Biochemist: The target is a 3'-5' exonuclease domain-containing protein from Lolium: MEHLARNPAPLTQVYHLMAEGMSFKVMVALRARRVEKWIKCVKRDYLENAPIKCVGLDCEFTNPREGDQRAAILQLSAVSENLVFQICRADEVPQALKEFLQDGSIRFCGAAIGKDVEKLSPYDIHITSAYDLQ

The starting binder is a nanobody: EVQLVESGGGLVQAGGSLRLSCAASGSISRIYTSRWYRQAPGKQRELVASILSDGSTYYVDSVKGRFTISRDNAENTLYLQMNSLKPEDTAVYYCWDLIGTDGLRHYWGQGTQVTVSS

Structure prediction before any mutation:
Amino acid sequence: MEHLARNPAPLTQVYHLMAEGMSFKVMVALRARRVEKWIKCVKRDYLENAPIKCVGLDCEFTNPREGDQRAAILQLSAVSENLVFQICRADEVPQALKEFLQDGSIRFCGAAIGKDVEKLSPYDIHITSAYDLQ
Amino acid sequence: EVQLVESGGGLVQAGGSLRLSCAASGSISRIYTSRWYRQAPGKQRELVASILSDGSTYYVDSVKGRFTISRDNAENTLYLQMNSLKPEDTAVYYCWDLIGTDGLRHYWGQGTQVTVSS
């Protein structure tokens, strides 16, 4: 990480990261409205015109000693746009996110994605098109 | 090559029951999550029920208490027991499986018609 810039606003953090000469934007979100905005922008700017719609997906998980394990953090990546959604601490899980992840025309890709698919089910999130990168 | 084949659909009167089956065949190392979806005429395909690798189940509100999803892991067969059927349940029912073969991916069945008459 060569350069970090922060654009603070109440309840929202956006980071501009540099790695090996490439620029990445990371939105760290607790609020459903920020997730909705991220989805809308990514669909408009990267997915609508793509011949193959592909989004990277990864999760961090809650401690199994603290109850049934579920996703704690949901990470989504489209080109240089990244969302880090603290889903277990969020005010709510927006319907737009559920609809986005169940859209069969979008390929959700990740390493060992099987666990990610299952540990999102407690949030009523059911990924339709899942592909393992392994 | 993995194939999913649904069966058990048909015509039934309101209040009746049907049991759907979905047999998975081919080079299957493991089935993770299994689901039933349905598509009514003029509507988008919707999730009905899901069963996870640990046996946990999830249902859409409109079928809770009436439908039961289950799976026979020895036979790689998914079931949907549908009780107290309503005309609104009329749809093509599809199975969906998340299956490990030489990599993890999802598969769809071809569908089976369920028609509930009043």

Where do they meet?

Structural biologist: The site includes a target helix bearing Gly114, Val117, Glu118 and Ser121, and a stretch of loop and strand from His126 to Gln134. All three of the nanobody's CDR loops contribute, as does its framework. Numbering is sequential along each chain, with no antibody scheme. The structures and outcomes here are a model's predictions, plausible but unmeasured.

Biochemist: What does T33M+R35G do in round one?

Structural biologist: In CDR1, Thr33 hydrogen-bonds to target Glu118, while Arg35 rests against target His126 and bonds to the Ile127 backbone. The pair is predicted to be strongly deleterious. No reliable pose emerges, perhaps because links to both halves of the site go at once.

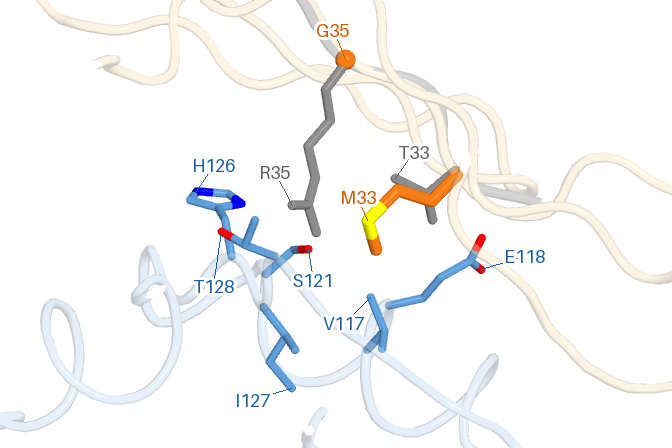
T33M+R35G overlaid on the earlier pose near target Glu118, His126 and Ile127, with old side chains gray, new ones orange and target residues blue. Here and below, any dashes link polar atoms that lie close in one sampled model; the description keeps to bonds found in a majority of the models.

Biochemist: And S53F+L98E, again from the start?

Structural biologist: Ser53 in CDR2 holds target Glu118 through backbone and side-chain hydrogen bonds, and Leu98 in CDR3 lies against target Val117. This too is predicted to be highly deleterious, leaving the binder's placement uncertain. Phenylalanine lacks the hydroxyl, and glutamate probably suits a hydrophobic neighbour poorly.

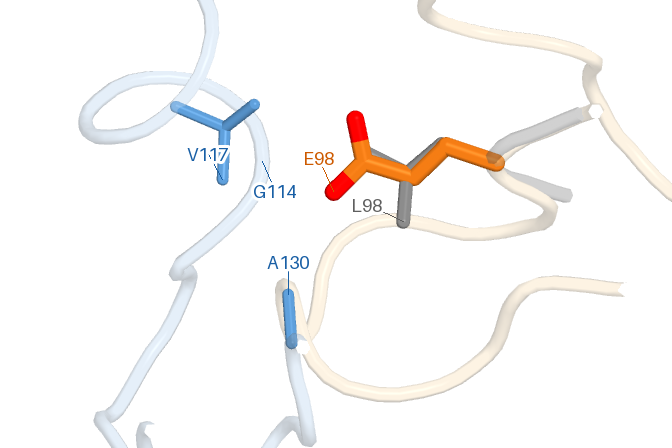
L98E overlaid on the earlier pose beside target Val117.

Biochemist: What about T33R+S53K?

Structural biologist: Both original residues hydrogen-bond to target Glu118. The prediction is strongly deleterious, with no dependable complex. Positive charges might seem to suit a glutamate, but these long side chains probably cannot fit where short hydroxyl-bearing ones do.

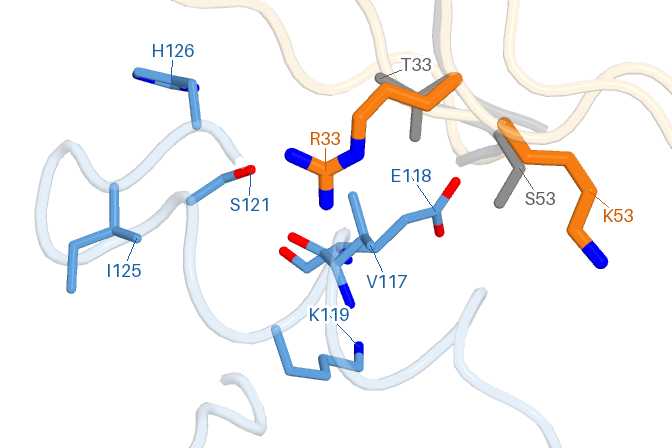
T33R+S53K overlaid on the earlier pose around target Glu118 and Lys119.

Biochemist: How does W96R+L98K fare?

Structural biologist: Trp96 in CDR3 touches target Thr128 and bonds to its backbone, and Leu98 covers target Val117. Replacing them is predicted to be severely deleterious. The model cannot settle on a pose, plausibly because burying two charges in place of hydrophobic groups is costly.

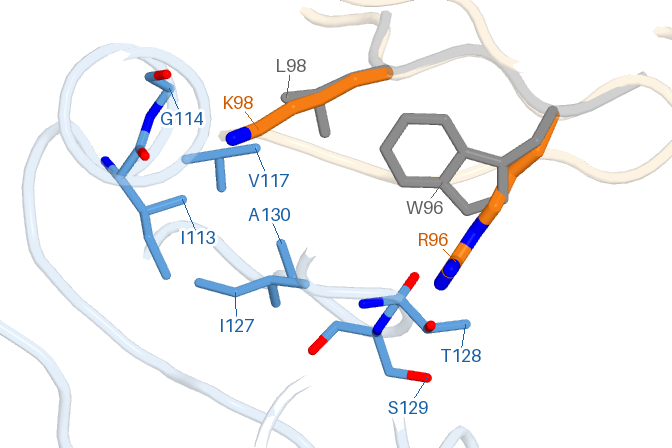
W96R+L98K overlaid on the earlier pose near target Val117 and Thr128.

Biochemist: And Y58F+L98I?

Structural biologist: Tyr58 in CDR2 leans on target Ser121 and Pro122, and Leu98 on target Val117. These mutations are predicted to be strongly deleterious, conservative though they are. The lost hydroxyl or altered branching may matter, but there is no trustworthy pose to explain it.

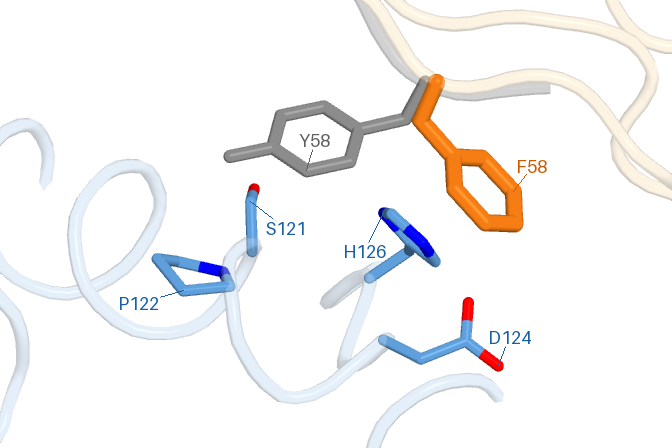
Y58F beside target Ser121, Pro122 and His126.

Biochemist: What happens with Y32L+G103T in round six?

Structural biologist: Tyr32 in CDR1 only grazes target Glu118, and Gly103 in CDR3 has no consistent partner. The change is predicted to be beneficial, so this design becomes the reference, the running best on which further mutations build. Leu32 settles against target Gly114, Thr103 brushes target Asp132 and Gln134, and binder Thr33 gains a backbone bond to Glu118. Leucine may fit the helix more closely than the bulky ring, though either mutation could be responsible.

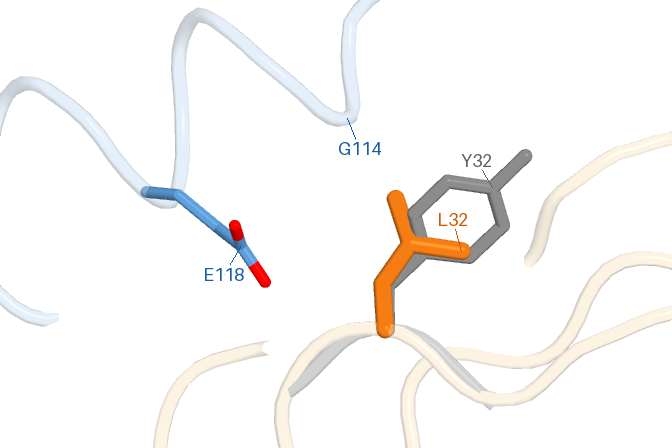
Y32L near target Gly114 and Glu118.

Biochemist: From there, what does L32V+L104S do?

Structural biologist: Leu32 contacts target Gly114, and Leu104 in CDR3 sits against target Ile113 and Asp132. This pair is also predicted to be beneficial and is carried forward. Val32 meets target Glu118, and the Ser104 backbone bonds to Asp132. Binder Thr33 loses its extra bond, but framework Tyr37 gains packing and a hydrogen bond with target Thr128, and the binder's Asp102 backbone bonds to target Gln134. A smaller residue at 104 may let CDR3 reseat along the strand.

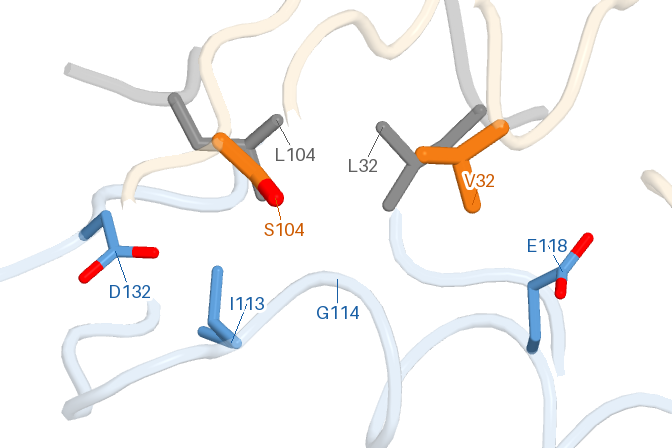
L32V+L104S with target Ile113, Gly114, Glu118 and Asp132.

Biochemist: And R35E+S50N+S53W?

Structural biologist: Arg35 engages target His126 and Ile127, Ser50 in CDR2 skims His126, and Ser53 bonds to target Glu118. Together the mutations are predicted to be strongly deleterious, with no convincing pose. Reversing the charge at 35 and crowding position 53 could each disrupt an anchor.

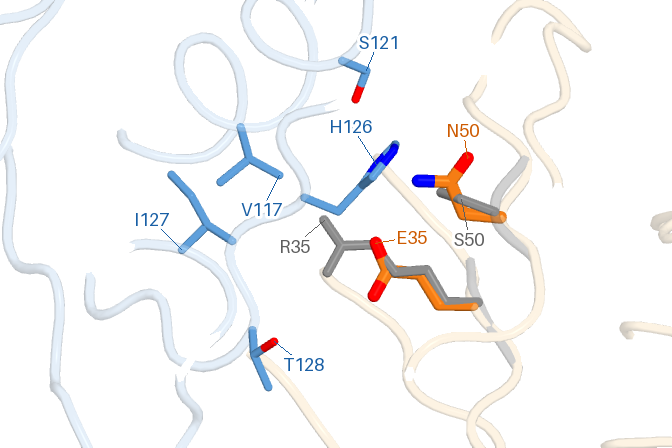
R35E+S50N overlaid on the earlier pose near target His126 and Ile127.

Biochemist: What about Y58D+D102E?

Structural biologist: Tyr58 now spans target Ser121, Pro122 and His126, and the Asp102 backbone bonds to target Gln134. The predicted effect is deleterious. Asp58 lands near target Asp124, Glu102 only brushes target Asp132, and binder Tyr37 loses its hold on Thr128. Trading aromatic packing for charge repulsion is a likely cause.

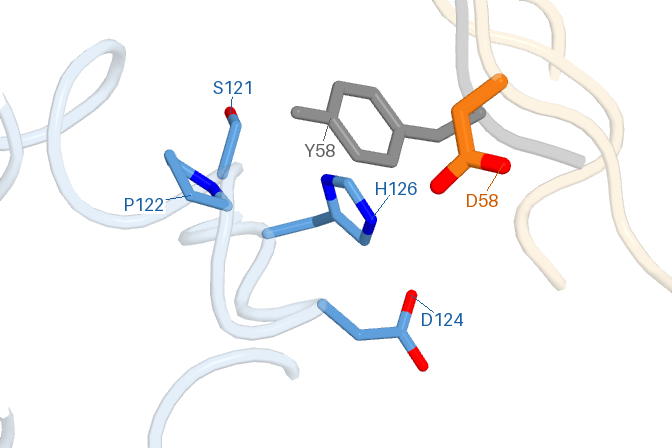
Y58D near target Ser121, Pro122, Asp124 and His126.

Biochemist: How does T33G+D102R compare with the reference?

Structural biologist: Thr33 bonds to target Glu118, and Asp102 to target Gln134. This round is predicted to be highly deleterious. Gly33 makes no lasting contact, and Arg102 only skims the target. Binder Arg30 gains a salt bridge to Glu118 and Thr103 meets Gln134, but Ser53 loses its backbone bond and Leu52 leaves target Ser121. The gains apparently cannot replace the original grip on the helix.

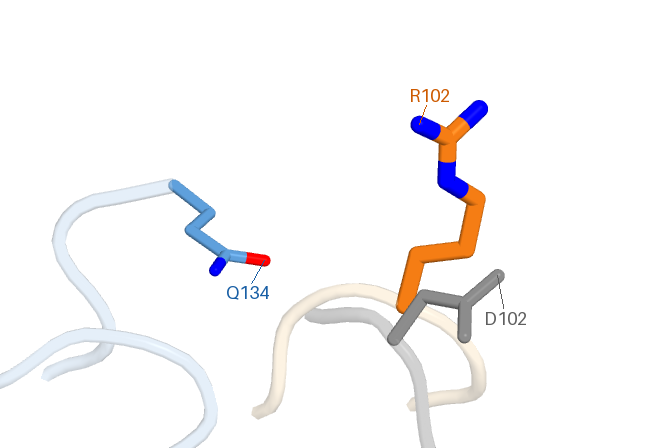
D102R beside target Gln134.

Biochemist: And V32R+H106T?

Structural biologist: Val32 touches target Glu118. His106 in CDR3 lies along target Ser129, Ala130 and Tyr131, bonding to the Ala130 backbone. The combination is predicted to be deleterious. Arg32 forms a salt bridge with Glu118, yet binder Ser53 loses its backbone bond there, and Thr106 hardly reaches the strand. Those losses seem to outweigh the charge pairing.

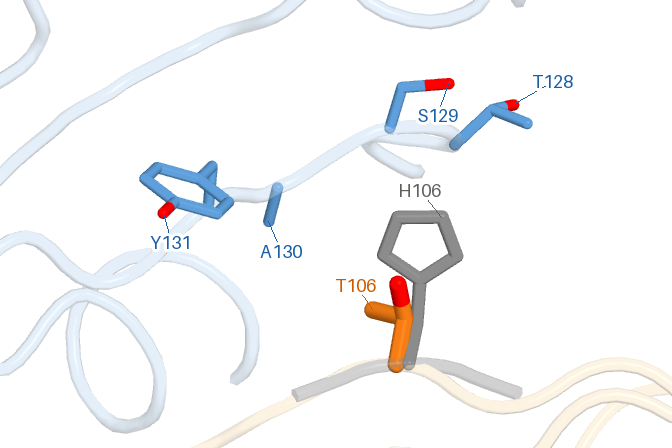
H106T along target Thr128 to Tyr131.

Biochemist: What does V32R+Y58E+H106Q give?

Structural biologist: In the reference, Val32 meets target Glu118, Tyr58 covers target Ser121, Pro122 and His126, and His106 lines the strand. A strongly deleterious effect is predicted, and the pose is unresolved. Glu58 might be repelled by target Asp124, as suspected for Asp58, but the three effects cannot be separated.

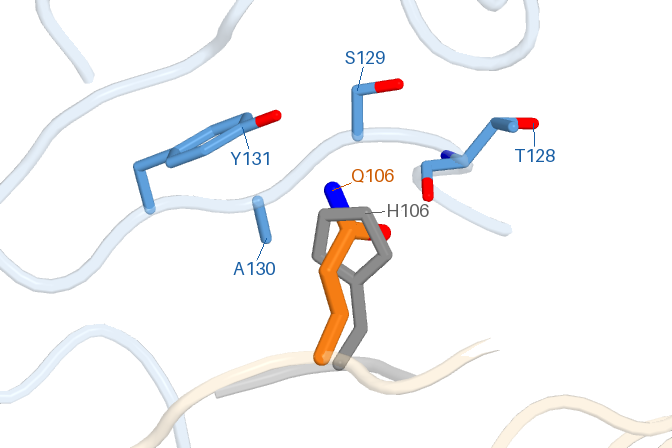
H106Q along target Thr128 to Tyr131.

Biochemist: And V32L+D102E+H106L?

Structural biologist: Val32 contacts target Glu118, Asp102 bonds to target Gln134, and His106 bonds to target Ala130 while lining the strand. This set is predicted to be beneficial and becomes the reference. Leu32 returns to target Gly114, Thr33 regains its backbone bond to Glu118, and Glu102 keeps the Gln134 bond. Leu106 rests on target Ser129 without histidine's hydrogen bond, and Tyr58 leaves target Pro122. The extra Thr33 bond has now accompanied Leu32 twice, suggesting that leucine seats CDR1 well, although its contribution is not isolated.

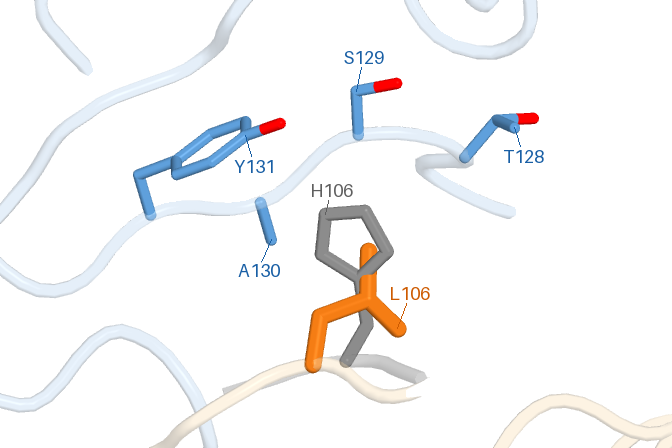
H106L along target Thr128 to Tyr131.

Biochemist: How about R35K+R105L+L106P?

Structural biologist: Arg35 holds target His126 and Ile127, Arg105 in CDR3 lightly touches target Asp132 and Gln134, and Leu106 meets target Ser129. The result is predicted to be severely deleterious, with no reliable placement. Lysine keeps the charge but lacks arginine's flat guanidinium group, and proline may distort the CDR3 backbone.

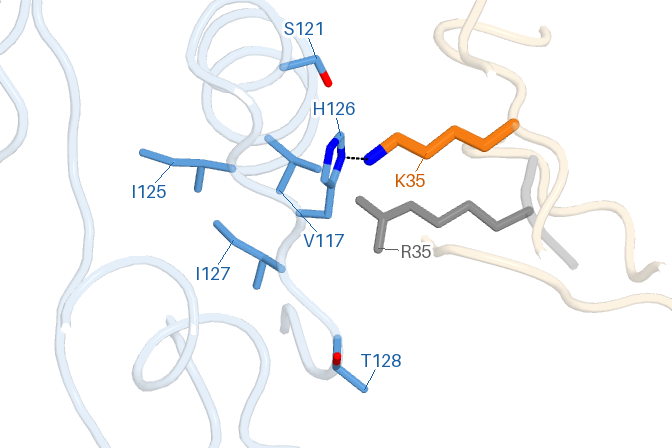
R35K near target His126 and Ile127.

Biochemist: And T103D+S104E?

Structural biologist: Thr103 now rests against target Asp132. Ser104 bonds to that residue through its backbone, and to the backbone of target Gly114 through its hydroxyl. The pair is predicted to be deleterious. Glu104 touches Gly114, but both bonds disappear and both new carboxylates sit near Asp132, which probably repels them.

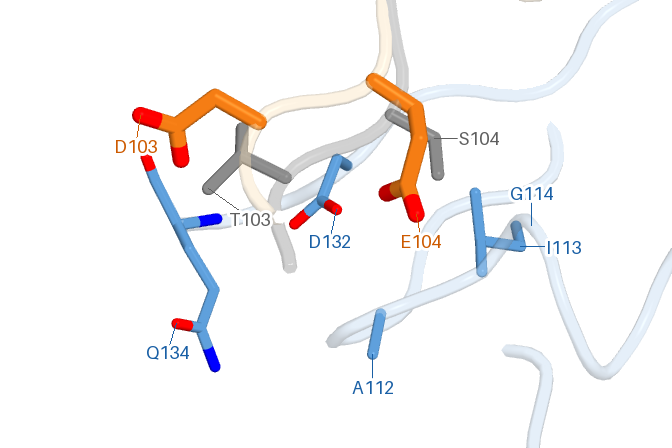
T103D+S104E near target Gly114, Asp132 and Gln134.

Biochemist: Which design comes out best overall?

Structural biologist: The one from round thirteen, predicted to be far better than the start. It carries Y32L+D102E+G103T+L104S+H106L: EVQLVESGGGLVQAGGSLRLSCAASGSISRILTSRWYRQAPGKQRELVASILSDGSTYYVDSVKGRFTISRDNAENTLYLQMNSLKPEDTAVYYCWDLIGTETSRLYWGQGTQVTVSS

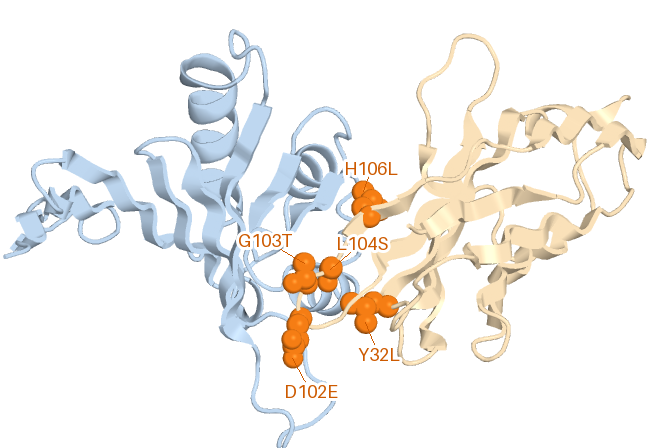
The final complex, with the target pale blue, the binder pale orange and side chains that differ from the start as orange spheres.

Biochemist: So what does this target want from a binder?

Structural biologist: Every mutation came with others, so preferences at single positions are inferences. At the target helix, the predictions favor small hydroxyl-bearing residues, Thr33 and Ser53, around Glu118, with Leu32 against Gly114, Leu52 against Glu118 and Ser121, and Leu98 against Val117. Around target His126 and Thr128, they favor keeping the binder's Arg35, Tyr58 and Trp96, supported by framework Tyr37, Leu47 and Trp108. Near target Asp132, they favor small, neutral, polar residues at 103 and 104, and beside target Ser129, leucine at 106.

They disfavor acidic residues at binder positions 58, 103 and 104, close to the target's aspartates, as well as charges at 96 and 98, bulk at 33 and 53, and replacing Arg35. A salt bridge to target Glu118 also looks like a poor trade when it costs the hydrogen bonds already there.